# Fitting a minibinder to a Fur family regulator from Zoogloea

A protein surface that mixes tyrosine and proline rings with charged side chains poses a double problem: a partner must cover the nonpolar parts while compensating any polar group it takes out of water. The site examined here, on a Fur family transcriptional regulator from Zoogloea sp., was such a surface, and its partner was a helical minibinder of 72 residues. Nothing was assayed, and all structures and effects on binding were predicted by a model.

Target sequence: MNSTATPFSAACNAFLDLARAGCKARGAQLTPIRRDVLGLLHNAENGLKAYDLLARIKALRANATPPTVYRALDFLVEQGLVHKIERLNQFVVCRHGAHTFPGLFMVCRRCGKVSELHDPDLMGELARRAQAAGYQLDCQEVEIASICPDCLHASPAQGFEQMLTGGA

Starting binder: SLKLYKKELKVKSEEDMKYQIKYATYEHNGMLDAIKTGSGGTRKAAEKDLAFFEKEILPGLKKSIKEFKASQ

This is the structural model for those sequences.
């Protein structure tokens, strides 16, 4: 354990332990490869595209192949631990575990930052309103296009002088 | 790695065939996306990987699927 691998942080390991217990309670197993994939995604604040995830998992598991990693991803999505963000073709951790409602994700149109908005009352109301209109929600996530705080703080005025004086 | 992937292309069942096609599609799209959106170093790595994938992986999988169907 401690001598051969880059350890996940204590916060990440606590999350992974909770995920393992949740999988066990549902009759499933968070195997070592599934745990490593989940940990790498947890450490990636905006999630990862599959290509980038494969590169990172190779550093932890030299013998990992794309099908092995995709099978782990399919498992994690099935367990509600990971969502695929369709707009960005990348995977993010769901911080809330098993759900009765889809995950709510803010996706920045400027930089691609993804964050989960945890609001079960809002998600419940959305589902009820959709049902009242004759629709059934058919998704594991709701993606909301937005502008993240970092992009809001990137004021055009702060970069303007650099553009006038030589760019960069 | 892609070299290890090449060694694991044998289709073992109808269900395995569906997953192998799905995952090959995912890998192909992932490399194309990395080429489209990646920076110079990442783009070059993805271009090299795509070339290997198209030359070695896809033909091997196609052959394995053909052999599996013939054995039905």
């Amino acid at each position: 354990m401690n001598s051969t691998a880059t350890p996940f942080s204590a916060a990440c390991n606590a999350f992974l332990d909770l995920a393992r217990a949740g999988c066990k309670a549902r009759g499933a197993q968070l195997t070592p490869i599934r745990r490593d994939v989940l940990g790498l995604l947890h450490n990636a604040e905006n999630g990862l595209k599959a290509y980038d995830l494969l590169a990172r998992i190779k550093a932890l598991r030299a013998n990992a192949t794309p099908p092995t990693v995709y099978r782990a991803l399919d498992f994690l999505v099935e367990q509600g631990l990971v969502h695929k963000i369709e707009r960005l073709n990348q995977f993010v951790v769901c911080r809330h575990g098993a759900h009765t409602f889809p995950g709510l994700f803010m996706v920045c149109r400027r930089c691609g930052k993804v964050s989960e908005l945890h609001d079960p009352d809002l998600m419940g109301e959305l589902a009820r309103r959709a049902q009242a209109a004759g629709y059934q929600l058919d998704c594991q996530e709701v993606e909301i296009a937005s502008i993240c705080p970092d992009c809001l703080h990137a004021s055009p005025a702060q970069g303007f002088e650099q553009m006038l004086t030589g760019g960069a | 790695s892609l070299k290890l992937y090449k060694k694991e292309l044998k289709v073992k069942s109808e269900e395995d065939m569906k997953y192998q096609i799905k995952y090959a599609t995912y890998e192909h799209n992932g490399m194309l996306d990395a080429i489209k959106t990646g920076s110079g170093g990442t783009r070059k790595a993805a271009e090299k990987d795509l070339a290997f994938f198209e030359k070695e992986i896809l033909p091997g999988l196609k052959k394995s699927i053909k052999e599996f169907k013939a054995s039905q």

Initially, the binder's first helix lay against the target from Asn63 to Pro67. Its second helix ran past target Asp74, Arg71 and Tyr70 toward Tyr51 and Lys49, and its third helix also met Tyr51. This design served as the first running best.

## 1. E8Q + E27R

The main finding for E8Q + E27R was that it greatly weakened the predicted interaction. Binder Glu8 had hydrogen-bonded to target Thr65, while binder Glu27 had rested on Pro66 and hydrogen-bonded to Tyr70. The variant could not be placed reliably, so its contacts were unknown. Removing one negative charge, reversing the other, or both could have been responsible. The starting design was kept.

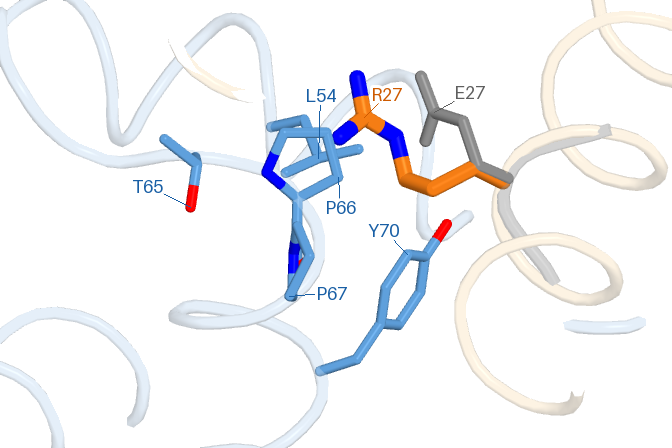
E27R laid onto the earlier pose, with the old side chain gray, the new one orange, and target residues including Pro66 and Tyr70 blue. Only one of the repeated predictions is pictured each time, with dashes for its possible hydrogen bonds; some don't hold up in repeat predictions, and the text doesn't count them.

## 2. E27H

E27H made the binder engage the target better in the model. Binder His27, in the second helix, stayed against target Pro66 but gave up the hydrogen bond to Tyr70. Elsewhere, binder Tyr5 gained contact with target Thr65, and the backbone of binder Ala45 bonded to target Tyr51. A largely neutral ring may have suited the proline better than a carboxylate, which is costly to remove from water. This became the running best.

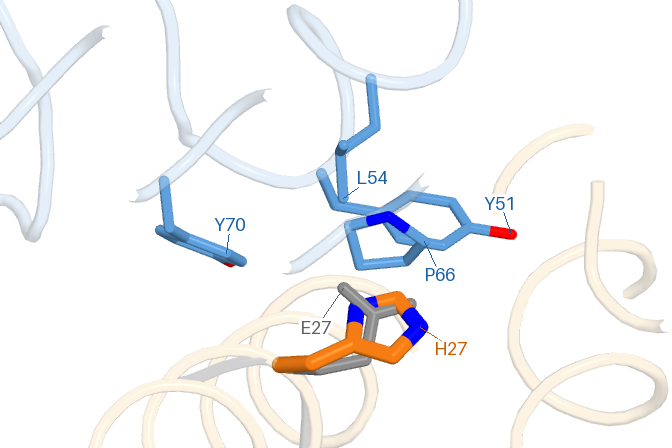
E27H among target Tyr51, Leu54, Pro66 and Tyr70.

## 3. Y23D + Y26N

Against the target, Y23D + Y26N was predicted to perform far worse than the running best. Binder Tyr23 had spanned target Pro67, Tyr70, Arg71 and Asp74, hydrogen-bonding to the last, while binder Tyr26 had leaned on Tyr70. No dependable arrangement emerged for the variant. Small polar side chains probably could not replace so much aromatic surface, although the round did not separate the two losses.

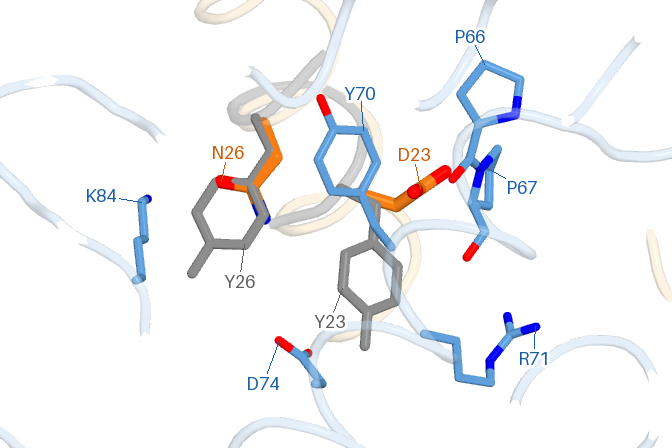
Y23D + Y26N laid onto the earlier pose, near target Pro67, Tyr70, Arg71 and Asp74.

## 4. H27Y + D49N

Predicted binding with H27Y + D49N worsened. Binder Tyr27 reached beyond target Pro66 to Tyr51, Leu54 and Tyr70. In the third helix, however, Asn49 kept the hydrogen bond to target Tyr51 without the packing that Asp49 had supplied. Binder Thr42 and Ala45 also lost contacts with Tyr51, and binder Asp33 no longer packed against target Lys49. These scattered losses may have outweighed the larger ring's reach.

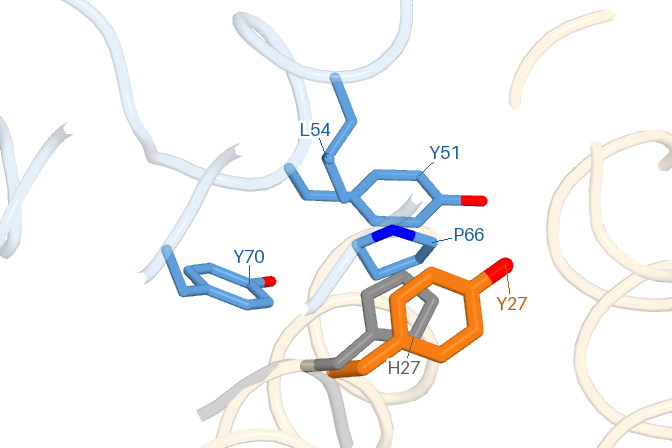
H27Y beside target Tyr51, Leu54, Pro66 and Tyr70.

## 5. E8D + D49L

In the modelled complex, E8D + D49L was an affinity-reducing change. The binder's shorter Asp8 touched target Thr65 and Pro66 but lacked the hydrogen bond to Thr65, and its Leu49 could pack against target Tyr51 but not bond to it. The binder shifted, bringing its Tyr19 onto target Tyr70 and Arg71 and drawing its Tyr5 and Tyr23 off Pro67. The lost hydrogen bonds may have helped hold the helices in register.

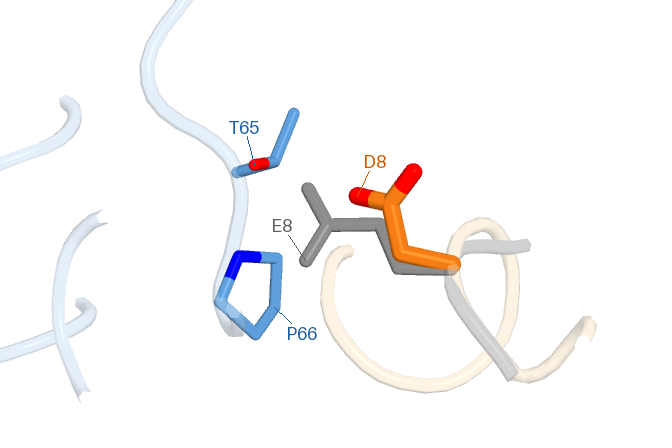
E8D near target Thr65 and Pro66, with the old binder laid onto the new pose.

## 6. D33G + D49N

The essential point about D33G + D49N was that it sharply weakened the computed interaction. Binder Asp33 had formed a salt bridge with target Lys49, and binder Asp49 had engaged Tyr51. The variant's placement was too uncertain to interpret. Glycine removes the side chain and tends to destabilize helices, which may have compounded any cost of Asn49.

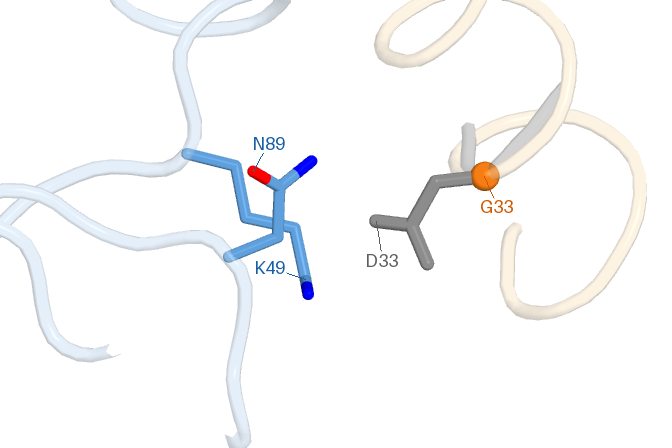
D33G laid onto the earlier pose, near target Lys49 and Asn89.

## 7. H27Y + D33E

H27Y + D33E gave the binder a better predicted hold on the target. Binder Tyr27 again covered target Tyr51, Leu54, Pro66 and Tyr70. Binder Glu33, a methylene longer than aspartate, preserved the salt bridge to target Lys49 and added a hydrogen bond to Asn89, while binder Leu2 settled on target Pro66. The contrast with round 4 suggested that the substitution accompanying Tyr27 mattered. Both substitutions entered the running best.

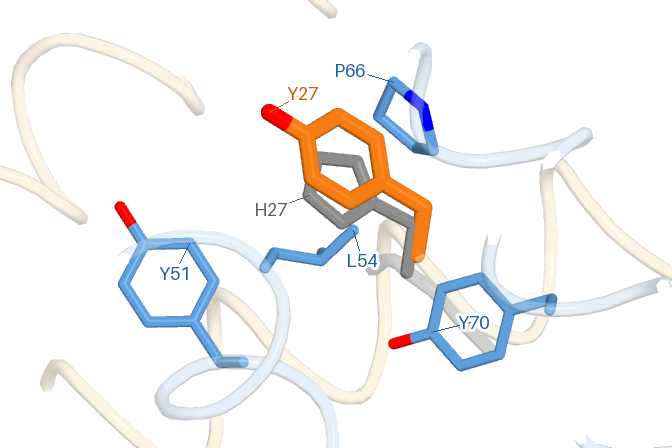
H27Y with target Tyr51, Leu54, Pro66 and Tyr70 around it.

## 8. Y23M

The Y23M variant performed worse than the running best in the prediction. Binder Met23 still lay against target Pro67, Tyr70 and Arg71 but lost all contact with Asp74. A backbone hydrogen bond from binder Tyr26 to target Tyr70 also disappeared, though binder Tyr19 gained contact with Arg71. A flexible thioether apparently could not stand in for a ring carrying a hydrogen-bond donor.

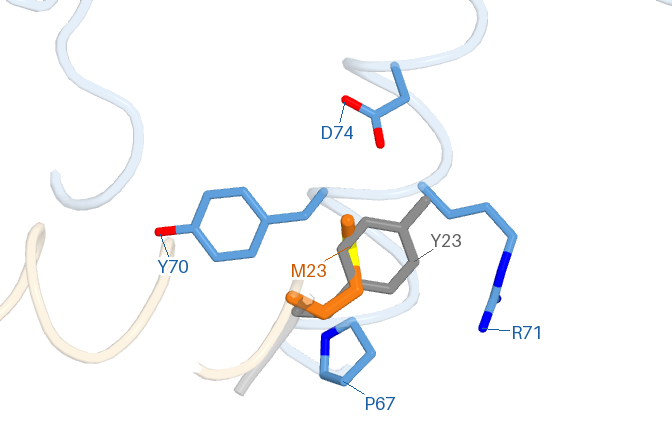
Y23M facing target Pro67, Tyr70, Arg71 and Asp74.

## 9. Y23V

With Y23V, modelled binding declined. Binder Val23 touched target Pro66, Pro67 and Tyr70 but fell short of Arg71 and Asp74, and binder Tyr27 came away from target Tyr70. New hydrogen bonds from binder Glu8 and Tyr19 did not make up the difference. Together with methionine, valine suggested that hydrophobicity alone was insufficient here.

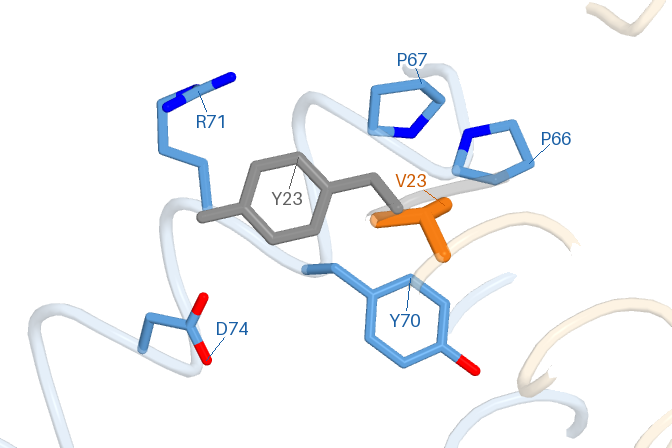
Y23V near target Pro66, Pro67, Tyr70, Arg71 and Asp74.

## 10. G30D

For the computed complex, G30D was an affinity-enhancing change. Binder Gly30, in the second helix, had only grazed target Tyr51, whereas Asp30 hydrogen-bonded to target Tyr70 and Asn89. The backbone bond from binder Tyr26 to Tyr70 was lost. The short carboxylate seemed to fill an unused space between polar groups, and replacing glycine may also have steadied the helix. Asp30 was carried into the running best.

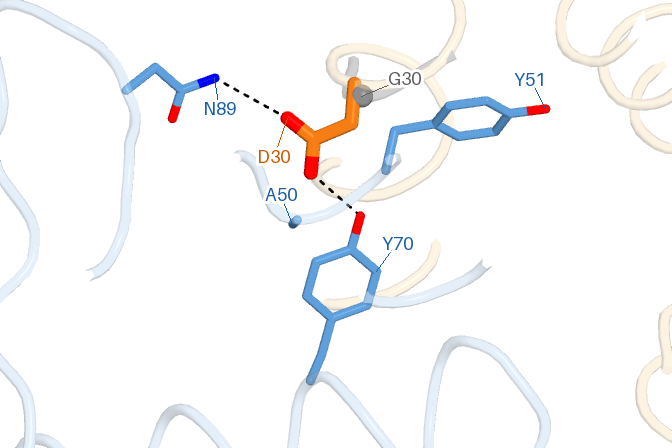
G30D among target Ala50, Tyr51, Tyr70 and Asn89.

## 11. Y19K + Y23R

The thing to know about Y19K + Y23R was that it weakened the predicted interaction. Binder position 19 had no persistent target contact before or after. Binder Arg23 formed a salt bridge with target Asp74, but it left Pro67 and sat close to the positive Arg71. Repulsion and lost ring packing plausibly cost more than the ion pair returned.

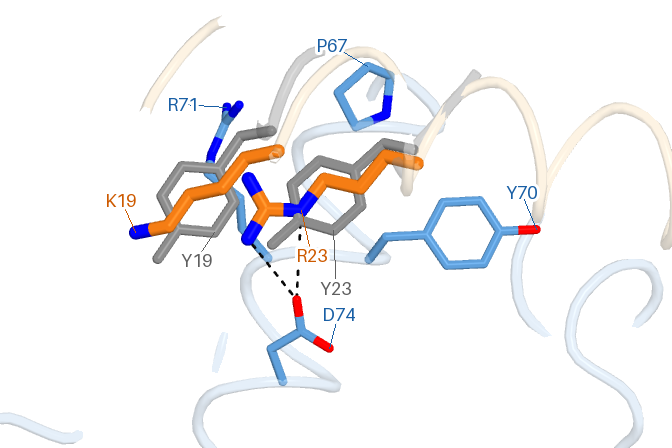
Y19K + Y23R with target Pro67, Tyr70, Arg71 and Asp74.

## 12. M31I + E47K

M31I + E47K made little difference to how the binder was expected to bind. Binder Ile31 rested on target Tyr51 as methionine had, and position 47, in the third helix, made no lasting contact with either charge. Neither substitution was retained.

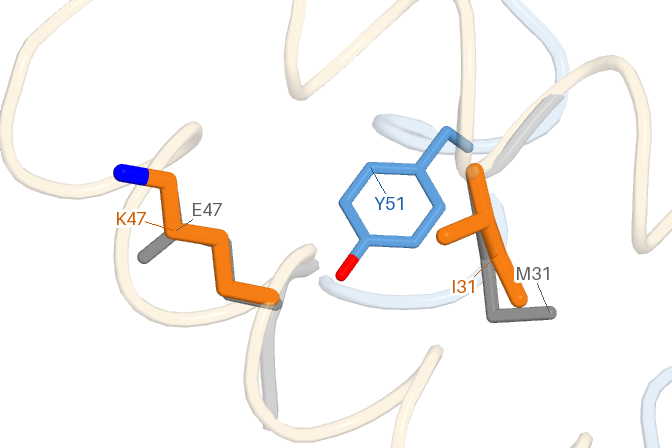
M31I + E47K, shown with target Tyr51.

## 13. E47K

Alone, E47K was predicted to perform on par with the running best. Neither glutamate nor lysine at this binder position consistently met the target, which probably explained why the charge reversal was tolerated.

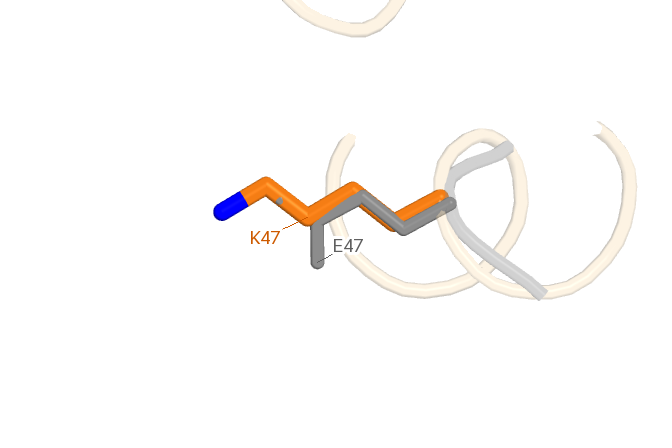
E47K, with no target residue near enough to draw.

## 14. K66E

Computed binding with K66E held about level. This opposite reversal lay late in the binder's third helix, where neither side chain had a regular partner on the target. The running best was unchanged.

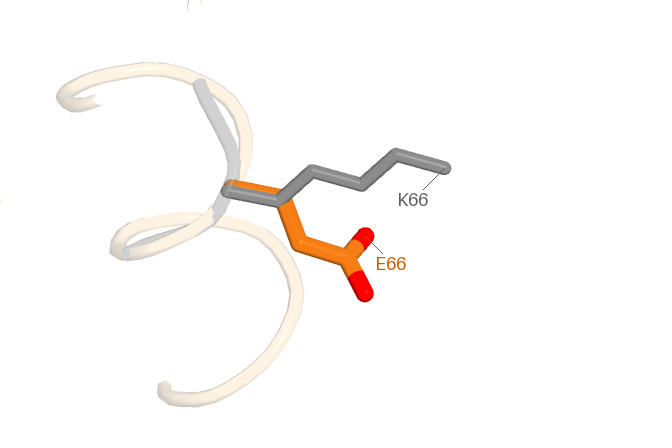
K66E, with no target residue within drawing range.

## 15. Y19E

In the predicted complex, Y19E was a roughly affinity-neutral change. Binder Tyr19 had lacked a stable contact, while Glu19 formed a salt bridge with target Arg71. Ion pairs often gain little because water already solvates both partners well, and that may have applied here. The substitution was not adopted.

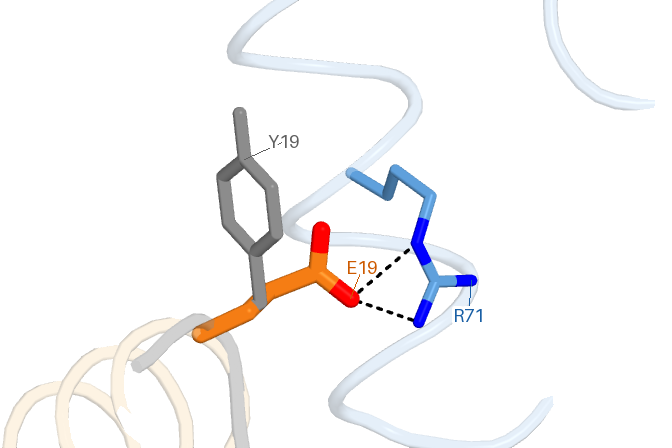
Y19E beside target Arg71.

## 16. Y27D

The central result for Y27D was a weaker modelled interaction. Binder Asp27 retained contact with target Tyr51 and hydrogen-bonded to Asn89, but it abandoned Leu54, Pro66 and Tyr70, and the binder sat differently on the target. As in round 2, a ring appeared to suit this largely nonpolar patch better than an acid.

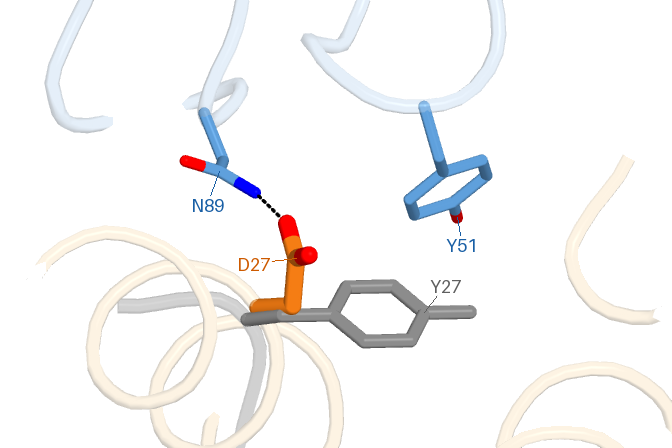
Y27D near target Tyr51 and Asn89, with the old binder laid onto the new pose.

## 17. E33K

E33K left the binder's predicted grip much the same. Binder Lys33 lost the salt bridge to target Lys49 but hydrogen-bonded to Asn89 and packed against it. Binder Tyr27 lost contact with target Tyr51, and binder Asp30 lost its bond to Asn89. The contacts did not fully explain this tolerance, but the salt bridge seemed dispensable in this setting. Glu33 stayed.

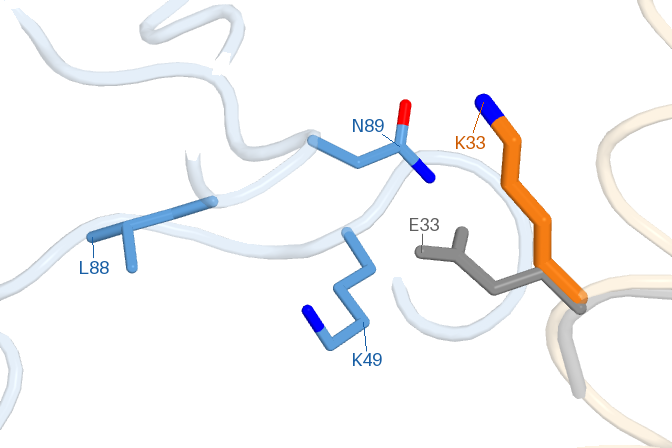
E33K near target Lys49, Leu88 and Asn89.

## 18. M31I

Against the target, the M31I variant roughly matched the running best in the model. Binder Met31 and Ile31 both lay against target Tyr51, suggesting, as in round 12, that either nonpolar shape would serve. Methionine was kept.

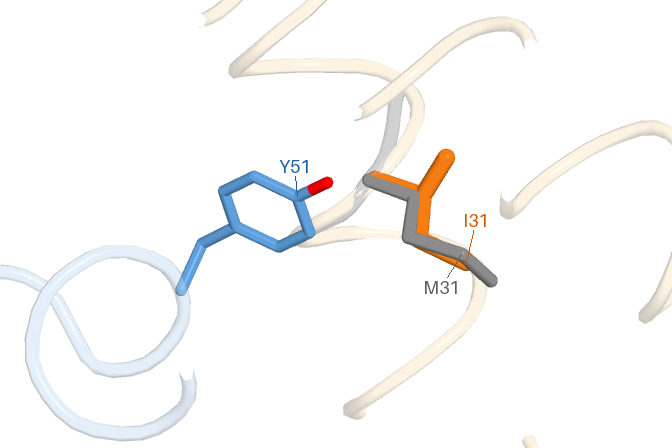
M31I beside target Tyr51.

## The resulting design and the site's preferences

The best design overall came from round 10. It differed from the start by E27Y + G30D + D33E, on successive turns of the second helix, and was predicted to bind far better, with a confidently modelled interface.

Final binder: SLKLYKKELKVKSEEDMKYQIKYATYYHNDMLEAIKTGSGGTRKAAEKDLAFFEKEILPGLKKSIKEFKASQ

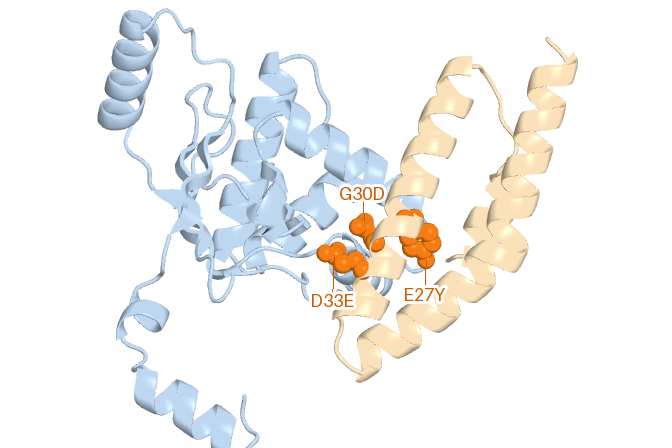
The whole final complex, with the target pale blue, the binder pale orange, and side chains that differ from the start as orange spheres.

The predictions favored an aromatic center on the binder's second helix. At position 23, tyrosine combined broad packing with a hydrogen bond to target Asp74, and variants carrying methionine, valine, arginine or aspartate all fared worse, the last two alongside other substitutions. Position 27 favored a ring over an acid, with tyrosine covering target Leu54, Pro66 and the neighboring tyrosines. Binder Tyr26 added packing on target Tyr70 but was never tested alone.

Beside this center, the predictions favored aspartate at binder position 30, linking target Tyr70 and Asn89, and a polar side chain at 33 long enough to reach Asn89. Against target Tyr51, binder position 31 accepted methionine or isoleucine, while Asp49 seemed worth preserving, although it was only ever replaced in double substitutions. Charge changes at binder positions 19, 47 and 66 offered no clear gain. The changes to avoid, by these predictions, were chiefly those that traded the central rings for small or charged side chains.